Student: The target is RNA 2',3'-cyclic phosphodiesterase from Gammaproteobacteria.

Target sequence: MELARFFLAIAPDELLRGQLASLCATLKPRFATEPWRWVASENYHLTLAFIGTVRRSDIARTAPRLALVMAGLEHFGYRLTRLGCFPDTRRPRAIAALPERQAALESWQVPLVAALEAGGIAVERRAFRAHLTLARWRGRQAPARPLEETIALQGVANAIVMYESRDGRYLPQFTLAAGRGANHAR

Starting binder: MSIDLSLAKPEDVVRAWIEVIKEAKRRRGGEVANFLMRVLIRAVKEYGLEDVLEEHKEELRKILSSS

Co-folded model of the target and the binder:
């Protein structure tokens, strides 16, 4: 029995990934005296479901059902419009890029959580708060400067990735594309 | 690894969604199940799968109408 930690997420496309990496490059000098650990750009993601520690075989068996559910989901565009502390400025755990609205992300998140549960995979029960982590706080005390800024970045959700989380790295296990949806109606 | 869905049968997509709606009704309640049903109906219209959905209409009605 081989156990590992898993989560389901959307990865930013290459343009958005590059834009976020450039944004972080401008931020790092502002925070150089505080214990922030900056996320490598290849690890950027929007988590849809935290699964936690389960058998690898149980995760591998989720792929067929998830693929069929994804066939019924539409591509959508999303906007990241805020840069701020997550979950909040009083006890920040992260600097994150935040979506304008999460309703579009919920159009995927809700069915995908239901699909995982229908396949016998427990999903961590917490309120869905969409965010893309750029840095994690490693200090004992609150950061000296709260961060809140307006940004204007865009992405397209067209696939999900099942990730293993191991030693600070995120290892894609499989990638499943969304169906054609409204974009094919044109 | 990417999975190509070009070989998925329409009935398999609809059946998978029915199982997801049934489990969502049981675990999360009727509001979540109704949300998922609306997503399924839209997808069925976009892909021209109305006949396949019609074949399962009574099963779905029972799921969504149960207490």
């Amino acid at each position: 029995m081989e156990l590992a930690r898993f989560f389901l997420a959307i990865a930013p496309d290459e343009l958005l990934r590059g834009q976020l990496a450039s944004l972080c490059a401008t931020l790092k000098p502002r925070f150089a005296t505080e214990p922030w650990r900056w996320v490598a750009s290849e690890n950027y993601h929007l988590t849809l479901a935290f699964i936690g520690t389960v058998r690898r075989s149980d995760i591998a068996r989720t792929a067929p059902r998830l693929a069929l559910v994804m066939a019924g989901l539409e591509h959508f565009g999303y906007r990241l419009t805020r840069l701020g502390c997550f979950p909040d400025t009083r006890r920040p755990r992260a600097i994150a890029a935040l979506p304008e609205r999460q309703a579009a992300l919920e159009s995927w998140q809700v069915p995908l959580v239901a699909a995982l549960e229908a396949g016998g995979i427990a999903v961590e029960r917490r309120a869905f708060r969409a965010h893309l982590t750029l840095a994690r706080w490693r200090g004992r005390q609150a950061p000296a400067r709260p961060l809140e800024e307006t940004i204007a970045l865009q992405g397209v959700a067209n696939a999900i990735v099942m990730y293993e989380s191991r030693d600070g790295r995120y290892l894609p296990q499989f990638t499943l594309a969304a169906g054609r949806g409204a974009n094919h109606a044109r | 690894m990417s999975i190509d869905l070009s070989l998925a049968k329409p009935e398999d997509v609809v059946r998978a969604w029915i199982e997801v709606i049934k489990e969502a009704k049981r675990r999360r309640g009727g509001e979540v199940a109704n949300f998922l049903m609306r997503v399924l109906i839209r997808a069925v219209k976009e892909y021209g799968l109305e006949d396949v959905l019609e074949e399962h209409k009574e099963e779905l009605r029972k799921i969504l109408s149960s207490s």

All structures and binding outcomes here are computed predictions, not measurements.

What does E23K do? Glu23, in the binder's first helix, rests against target Ala118.

Tutor: Predicted affinity is far lower, and the starting binder remains the working design. The variant has no reliably modelled binding position, so its contacts are unknown. Reversing the charge may be unfavorable beside the binder's Arg27 and Arg28, which already lie near target Arg125.

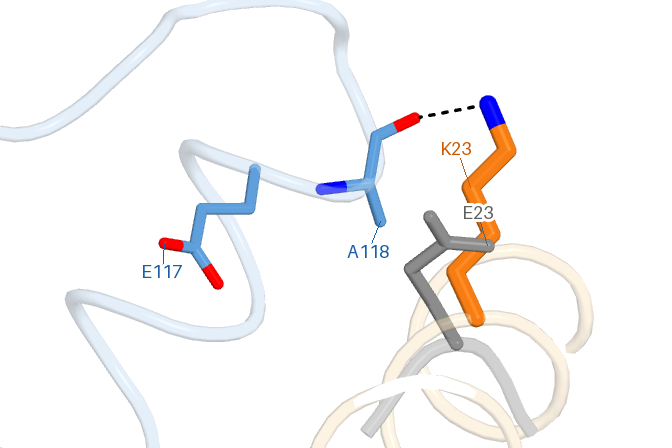
E23K, with the old side chain in gray, the new one in orange, and target Glu117 and Ala118 in blue. Dashes in these pictures mark polar contacts in a single prediction; the text counts only contacts that most of the models share.

Student: In the binder's second helix, Arg42 forms a salt bridge with target Glu74. What about R42Y?

Tutor: It comes out far behind in the prediction. Tyr42 lies against Glu74 and hydrogen bonds to it, but a neutral ring probably cannot replace the attraction between opposite charges.

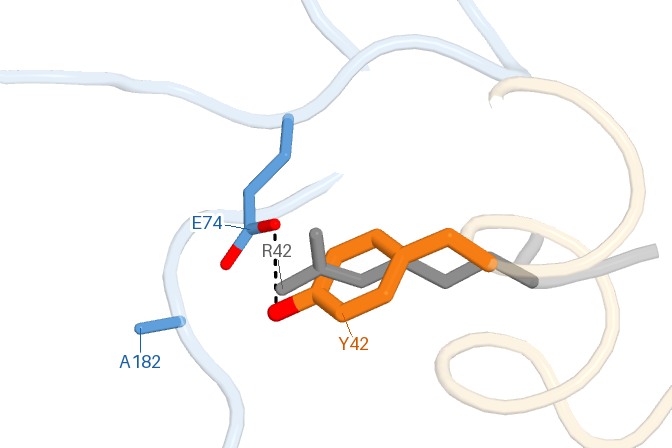
R42Y beside target Glu74 and Ala182.

Student: Leu36, on the same helix, contacts target Val110 and Pro111. How does L36I fare?

Tutor: It outperforms the starting binder in silico and becomes the working design. Ile36 keeps those partners, while binder Val39 gains contact with target Ser107, and binder Glu46 with target Glu74. Isoleucine is the same size as leucine but branches nearer the backbone, which may seat the helix more snugly.

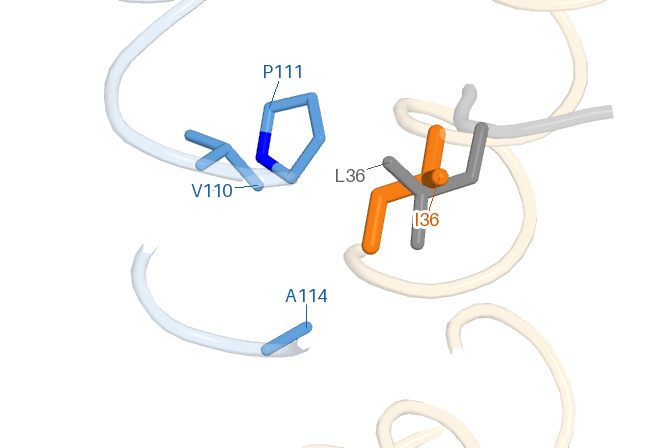
L36I with target Val110, Pro111 and Ala114.

Student: And V20I+E46S? Val20, in the first helix, touches target Pro111, Ala114 and Ala115. Glu46, in the second, lies against the similarly charged target Glu74.

Tutor: The pair has much lower predicted affinity. The binder shifts, Ile20 trades Pro111 for target Ala118, and Ser46 has no stable partner. Binder Trp17 also loses its contact and backbone hydrogen bond with target Val69. Extra bulk at position 20 could be displacing the helix, but this variant cannot separate the mutations.

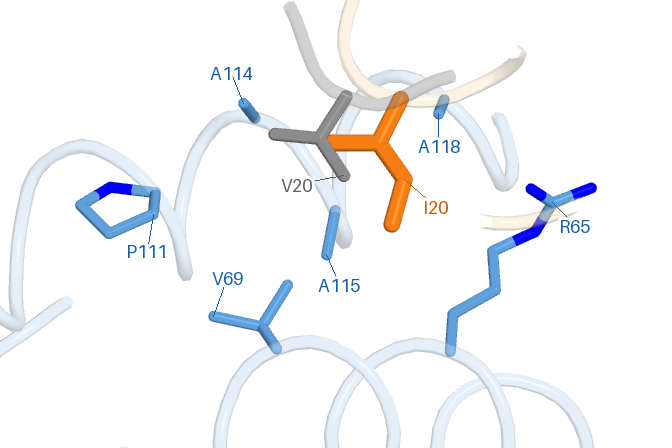
V20I among target Arg65, Val69, Pro111, Ala114, Ala115 and Ala118.

Student: Ala16, in the first helix, meets target Leu68. What happens with A16G?

Tutor: It underperforms by a wide margin in silico. The Gly16 backbone hydrogen bonds to target Arg65, but the methyl group that met Leu68 is gone, as is binder Trp17's hydrogen bond to target Val69. Glycine's flexibility may also destabilize the helix.

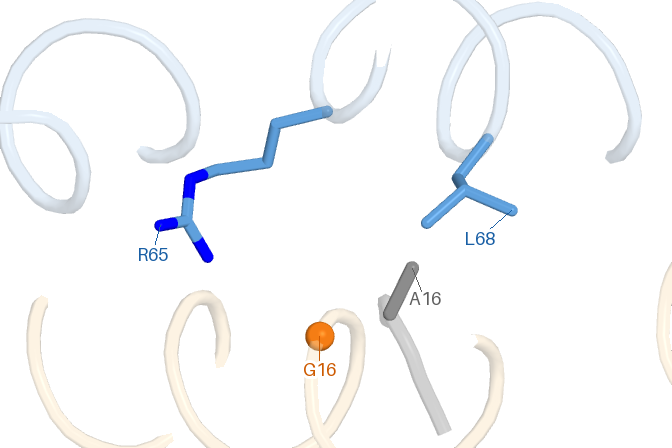
A16G near target Arg65 and Leu68.

Student: Leu5, in the binder's opening loop, touches target Ala67. What does L5I do?

Tutor: Predicted affinity is about the same, so Leu5 stays. Ile5 reaches target Ala71, Ala177 and Ala178 as well as Ala67, but the wider contact brings no evident benefit.

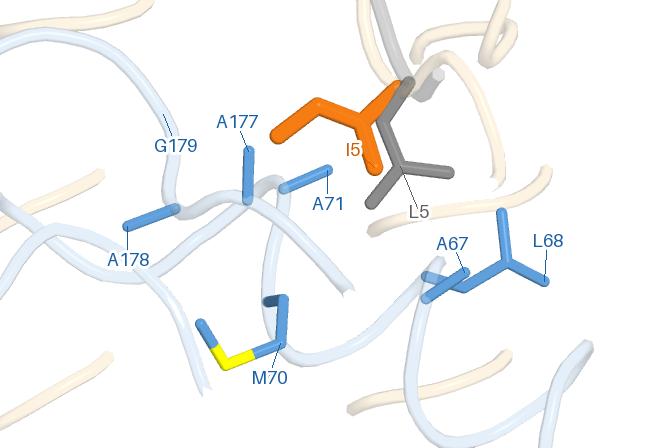
L5I with nearby target residues, including Ala67, Ala71, Ala177 and Ala178.

Student: Back at binder Ile36, which sits against target Val110 and Pro111, what about I36Y?

Tutor: That falls far behind the working design in the prediction. The binder adopts a different placement, with Tyr36 against target Ser107 and Pro111. A spot that accommodates leucine or isoleucine probably lacks room for a large aromatic ring.

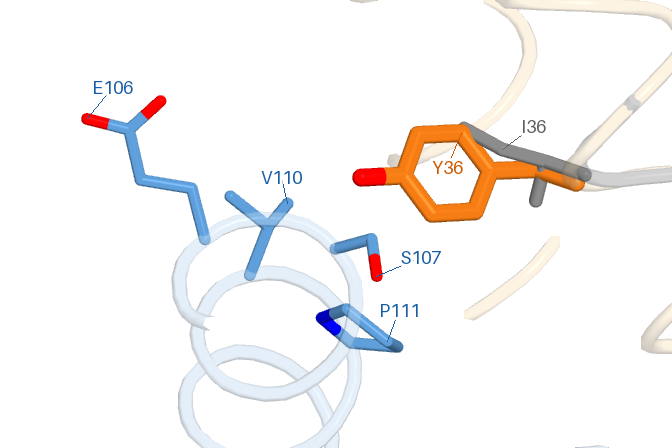
I36Y, with the old binder overlaid on the new placement, beside target Glu106, Ser107, Val110 and Pro111.

Student: Val32, in the second helix, only grazes target Val110. How does V32L compare?

Tutor: Its predicted affinity is much lower. Leu32 makes fuller contact with Val110, so the contacts do not explain the loss.

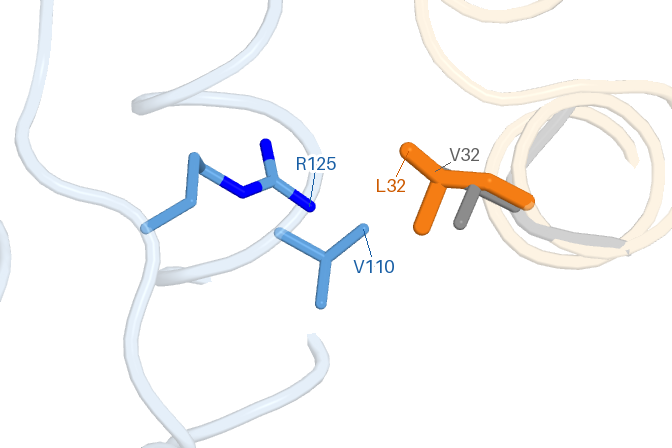
V32L with target Val110 and Arg125.

Student: Tyr47, also in the second helix, contacts target Gly72, Gly179 and Arg180, and hydrogen bonds to the target backbone at Leu73 and Arg180. What comes of Y47I?

Tutor: It heavily underperforms in silico. Ile47 merely brushes target Ala71, and binder Asp12 loses target Leu68. Isoleucine has neither the ring's reach nor its hydroxyl, which likely accounts for the drop.

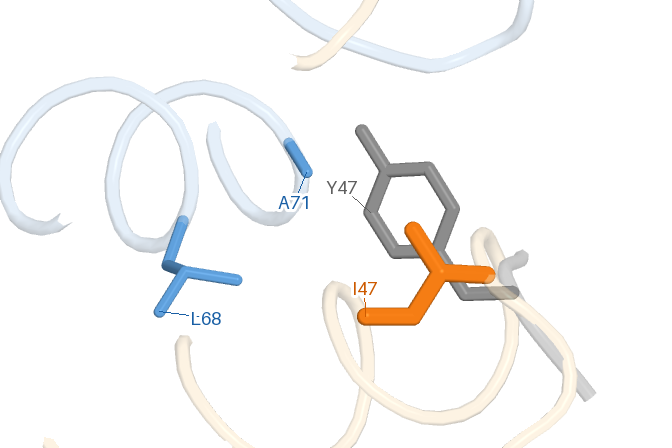
Y47I, with the old binder superimposed on the new placement, near target Leu68 and Ala71.

Student: What about A16G+V20I together? Binder Ala16 meets target Leu68, and binder Val20 meets target Pro111, Ala114 and Ala115.

Tutor: The combination comes out behind in the prediction, so the working design still carries only L36I. The binder shifts, leaving Gly16 in faint contact with target Arg65 and Leu68, and Ile20 against Leu68, Ala114 and Ala115. Binder Trp17 moves its hydrogen bond from the backbone of target Val69 to that of Leu68. Adding bulk one helical turn away apparently does not fully replace the alanine.

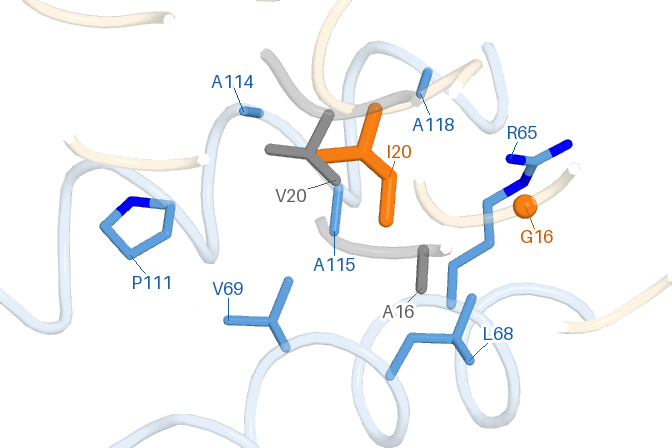
A16G+V20I with surrounding target residues, including Arg65, Leu68, Ala114 and Ala115.

Student: Val39, in the second helix, touches target Ser107. What is the effect of V39I?

Tutor: Predicted affinity is higher, and V39I joins L36I in the working design. Ile39 keeps Ser107 and reaches target Pro111, although binder Tyr47 loses target Gly179. The added carbon plausibly fills space beside the nonpolar proline ring.

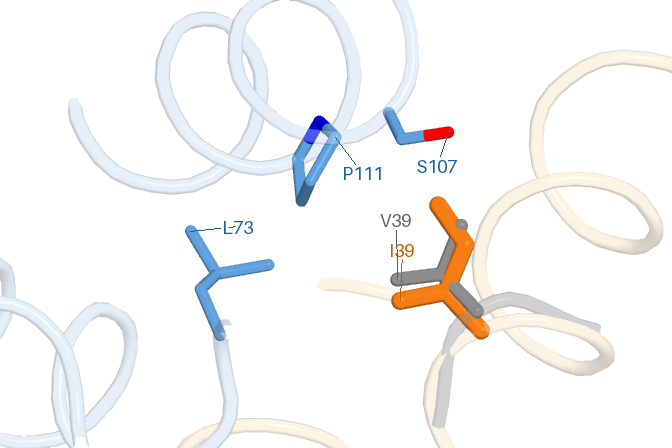
V39I with target Leu73, Ser107 and Pro111.

Student: Binder Glu46 still sits near the negative charge of target Glu74. What does E46S do alone?

Tutor: It comes out about level in the prediction and is not adopted. Ser46 replaces the like-charge pairing with a hydrogen bond to Glu74, for no clear gain. This suggests that V20I drove the loss in V20I+E46S, though the working design has changed since.

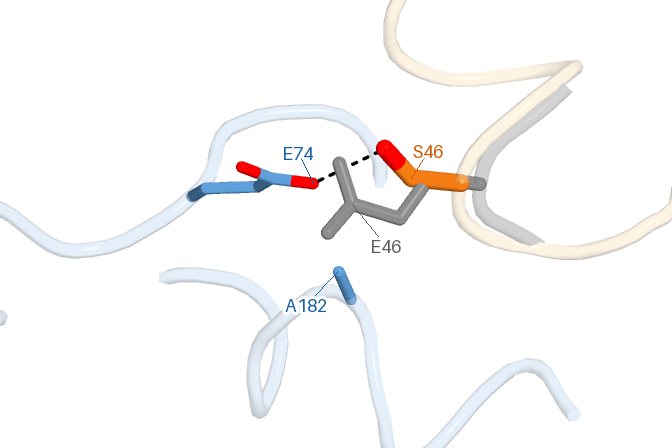
E46S beside target Glu74 and Ala182.

Student: Ile3, in the opening loop, lies against target Ala63 and Leu176. How about I3Y?

Tutor: It performs about the same in silico, so Ile3 remains. Tyr3 keeps Leu176 and exchanges Ala63 for target Ala67, while binder Met1 picks up target Phe174. The loop seems to tolerate different hydrophobic shapes.

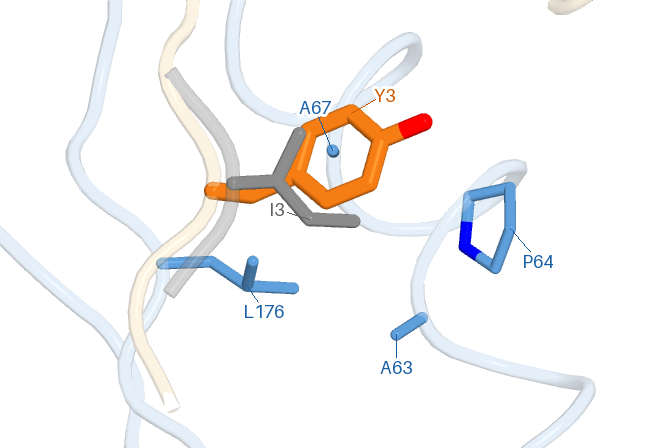
I3Y among target Ala63, Pro64, Ala67 and Leu176.

Student: And W17M+E46S? Trp17, in the first helix, contacts target Val69, Gly72, Leu73 and Pro111, and hydrogen bonds to the Val69 backbone. Binder Glu46 remains near target Glu74.

Tutor: The pair comes out ahead in the prediction, and both mutations enter the working design. Met17 only skims target Leu68, and Ser46 target Ala71, but the binder shifts. Its loop residues Met1, Ile3 and Leu5 gain target Pro64, Phe174 and Leu68, respectively. Meanwhile, binder Asp12 and Ala16 lose Leu68, and binder Val20 loses Pro111. Since E46S alone changes little, removing the bulky tryptophan may be what allows a better overall fit, though W17M might need the serine alongside it.

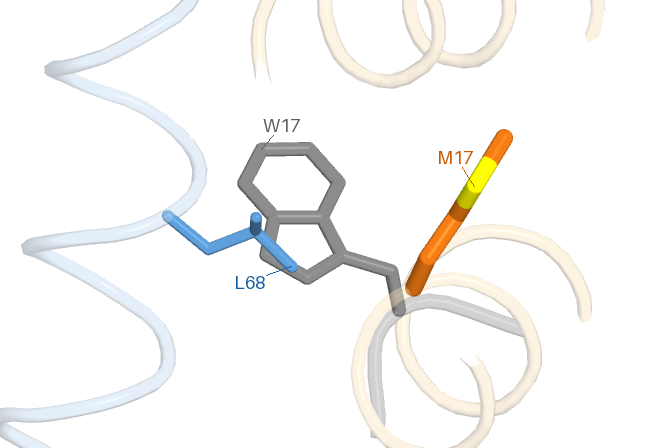
W17M, with the old binder overlaid on the new placement, near target Leu68.

Student: Val44, in the second helix, makes only light contact with target Leu68. What does V44T do?

Tutor: Predicted affinity is lower. Thr44 has no persistent target contact, although binder Arg27 gains a backbone hydrogen bond with target Arg125. Threonine swaps a methyl for a hydroxyl, which may suit these nonpolar surroundings less well.

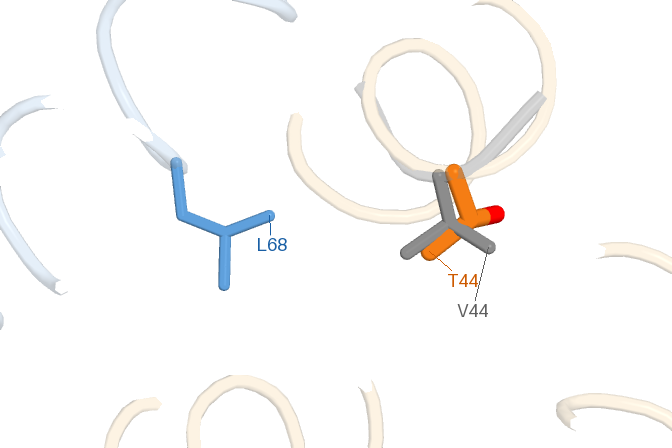
V44T beside target Leu68.

Student: Leu40, on the same helix, rests against target Leu68 and Val69. How does L40Y fare?

Tutor: It trails far behind in the prediction, so Leu40 stays. Tyr40 keeps those partners, but contacts elsewhere rearrange: binder Met1, Ile3 and Val20 lose target Pro64, Phe174 and Arg65, respectively. The larger ring may wedge the surfaces out of their close fit.

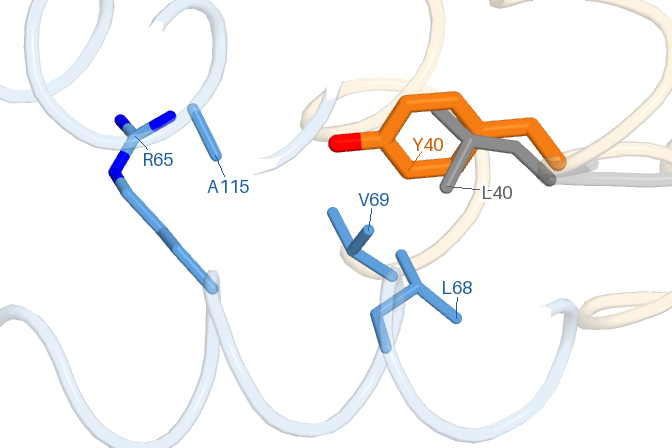
L40Y with target Arg65, Leu68, Val69 and Ala115.

Student: Which design is best overall?

Tutor: The one carrying W17M+L36I+V39I+E46S, whose predicted affinity is far higher than the starting binder's and whose interface is modelled with confidence.

Final binder: MSIDLSLAKPEDVVRAMIEVIKEAKRRRGGEVANFIMRILIRAVKSYGLEDVLEEHKEELRKILSSS

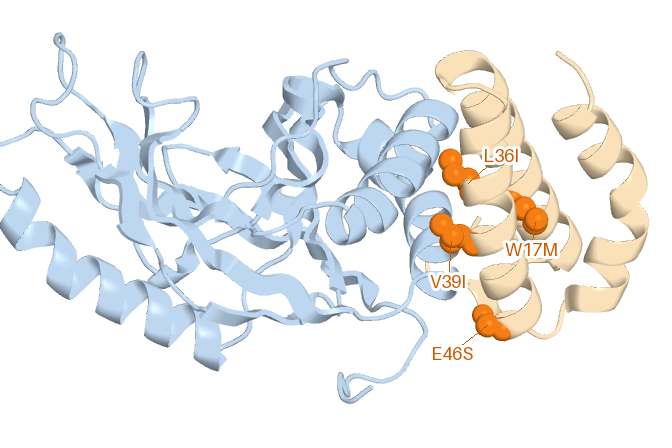
The final complex, with the target in pale blue, the binder in pale orange, and the side chains of W17M+L36I+V39I+E46S as orange spheres.

Student: What does this target want from a binder?

Tutor: The predictions favor medium-sized aliphatic side chains against the target's largely nonpolar helices. Binder Ile36 and Ile39, together with Phe35, gather around target Pro111. Binder Leu40 covers target Leu68 and Val69, and binder Val20 meets target Ala114, Ala115 and Ala118. The binder's opening loop adds more forgiving hydrophobic contacts, and methionine at 17 paired with serine at 46 is preferred to the original tryptophan and glutamate.

Around that core, the favored design has complementary charges, with binder Glu19 pairing with target Arg65, and binder Arg27 and Arg28 with target Glu117. The predictions also favor keeping the binder's Glu23, Arg42 and Tyr47, although those comparisons precede the shift in its placement.

They disfavor tyrosine at binder positions 36 and 40, glycine at 16, leucine at 32, threonine at 44 and probably isoleucine at 20. Overall fit appears to matter more than extra contacts at any single residue.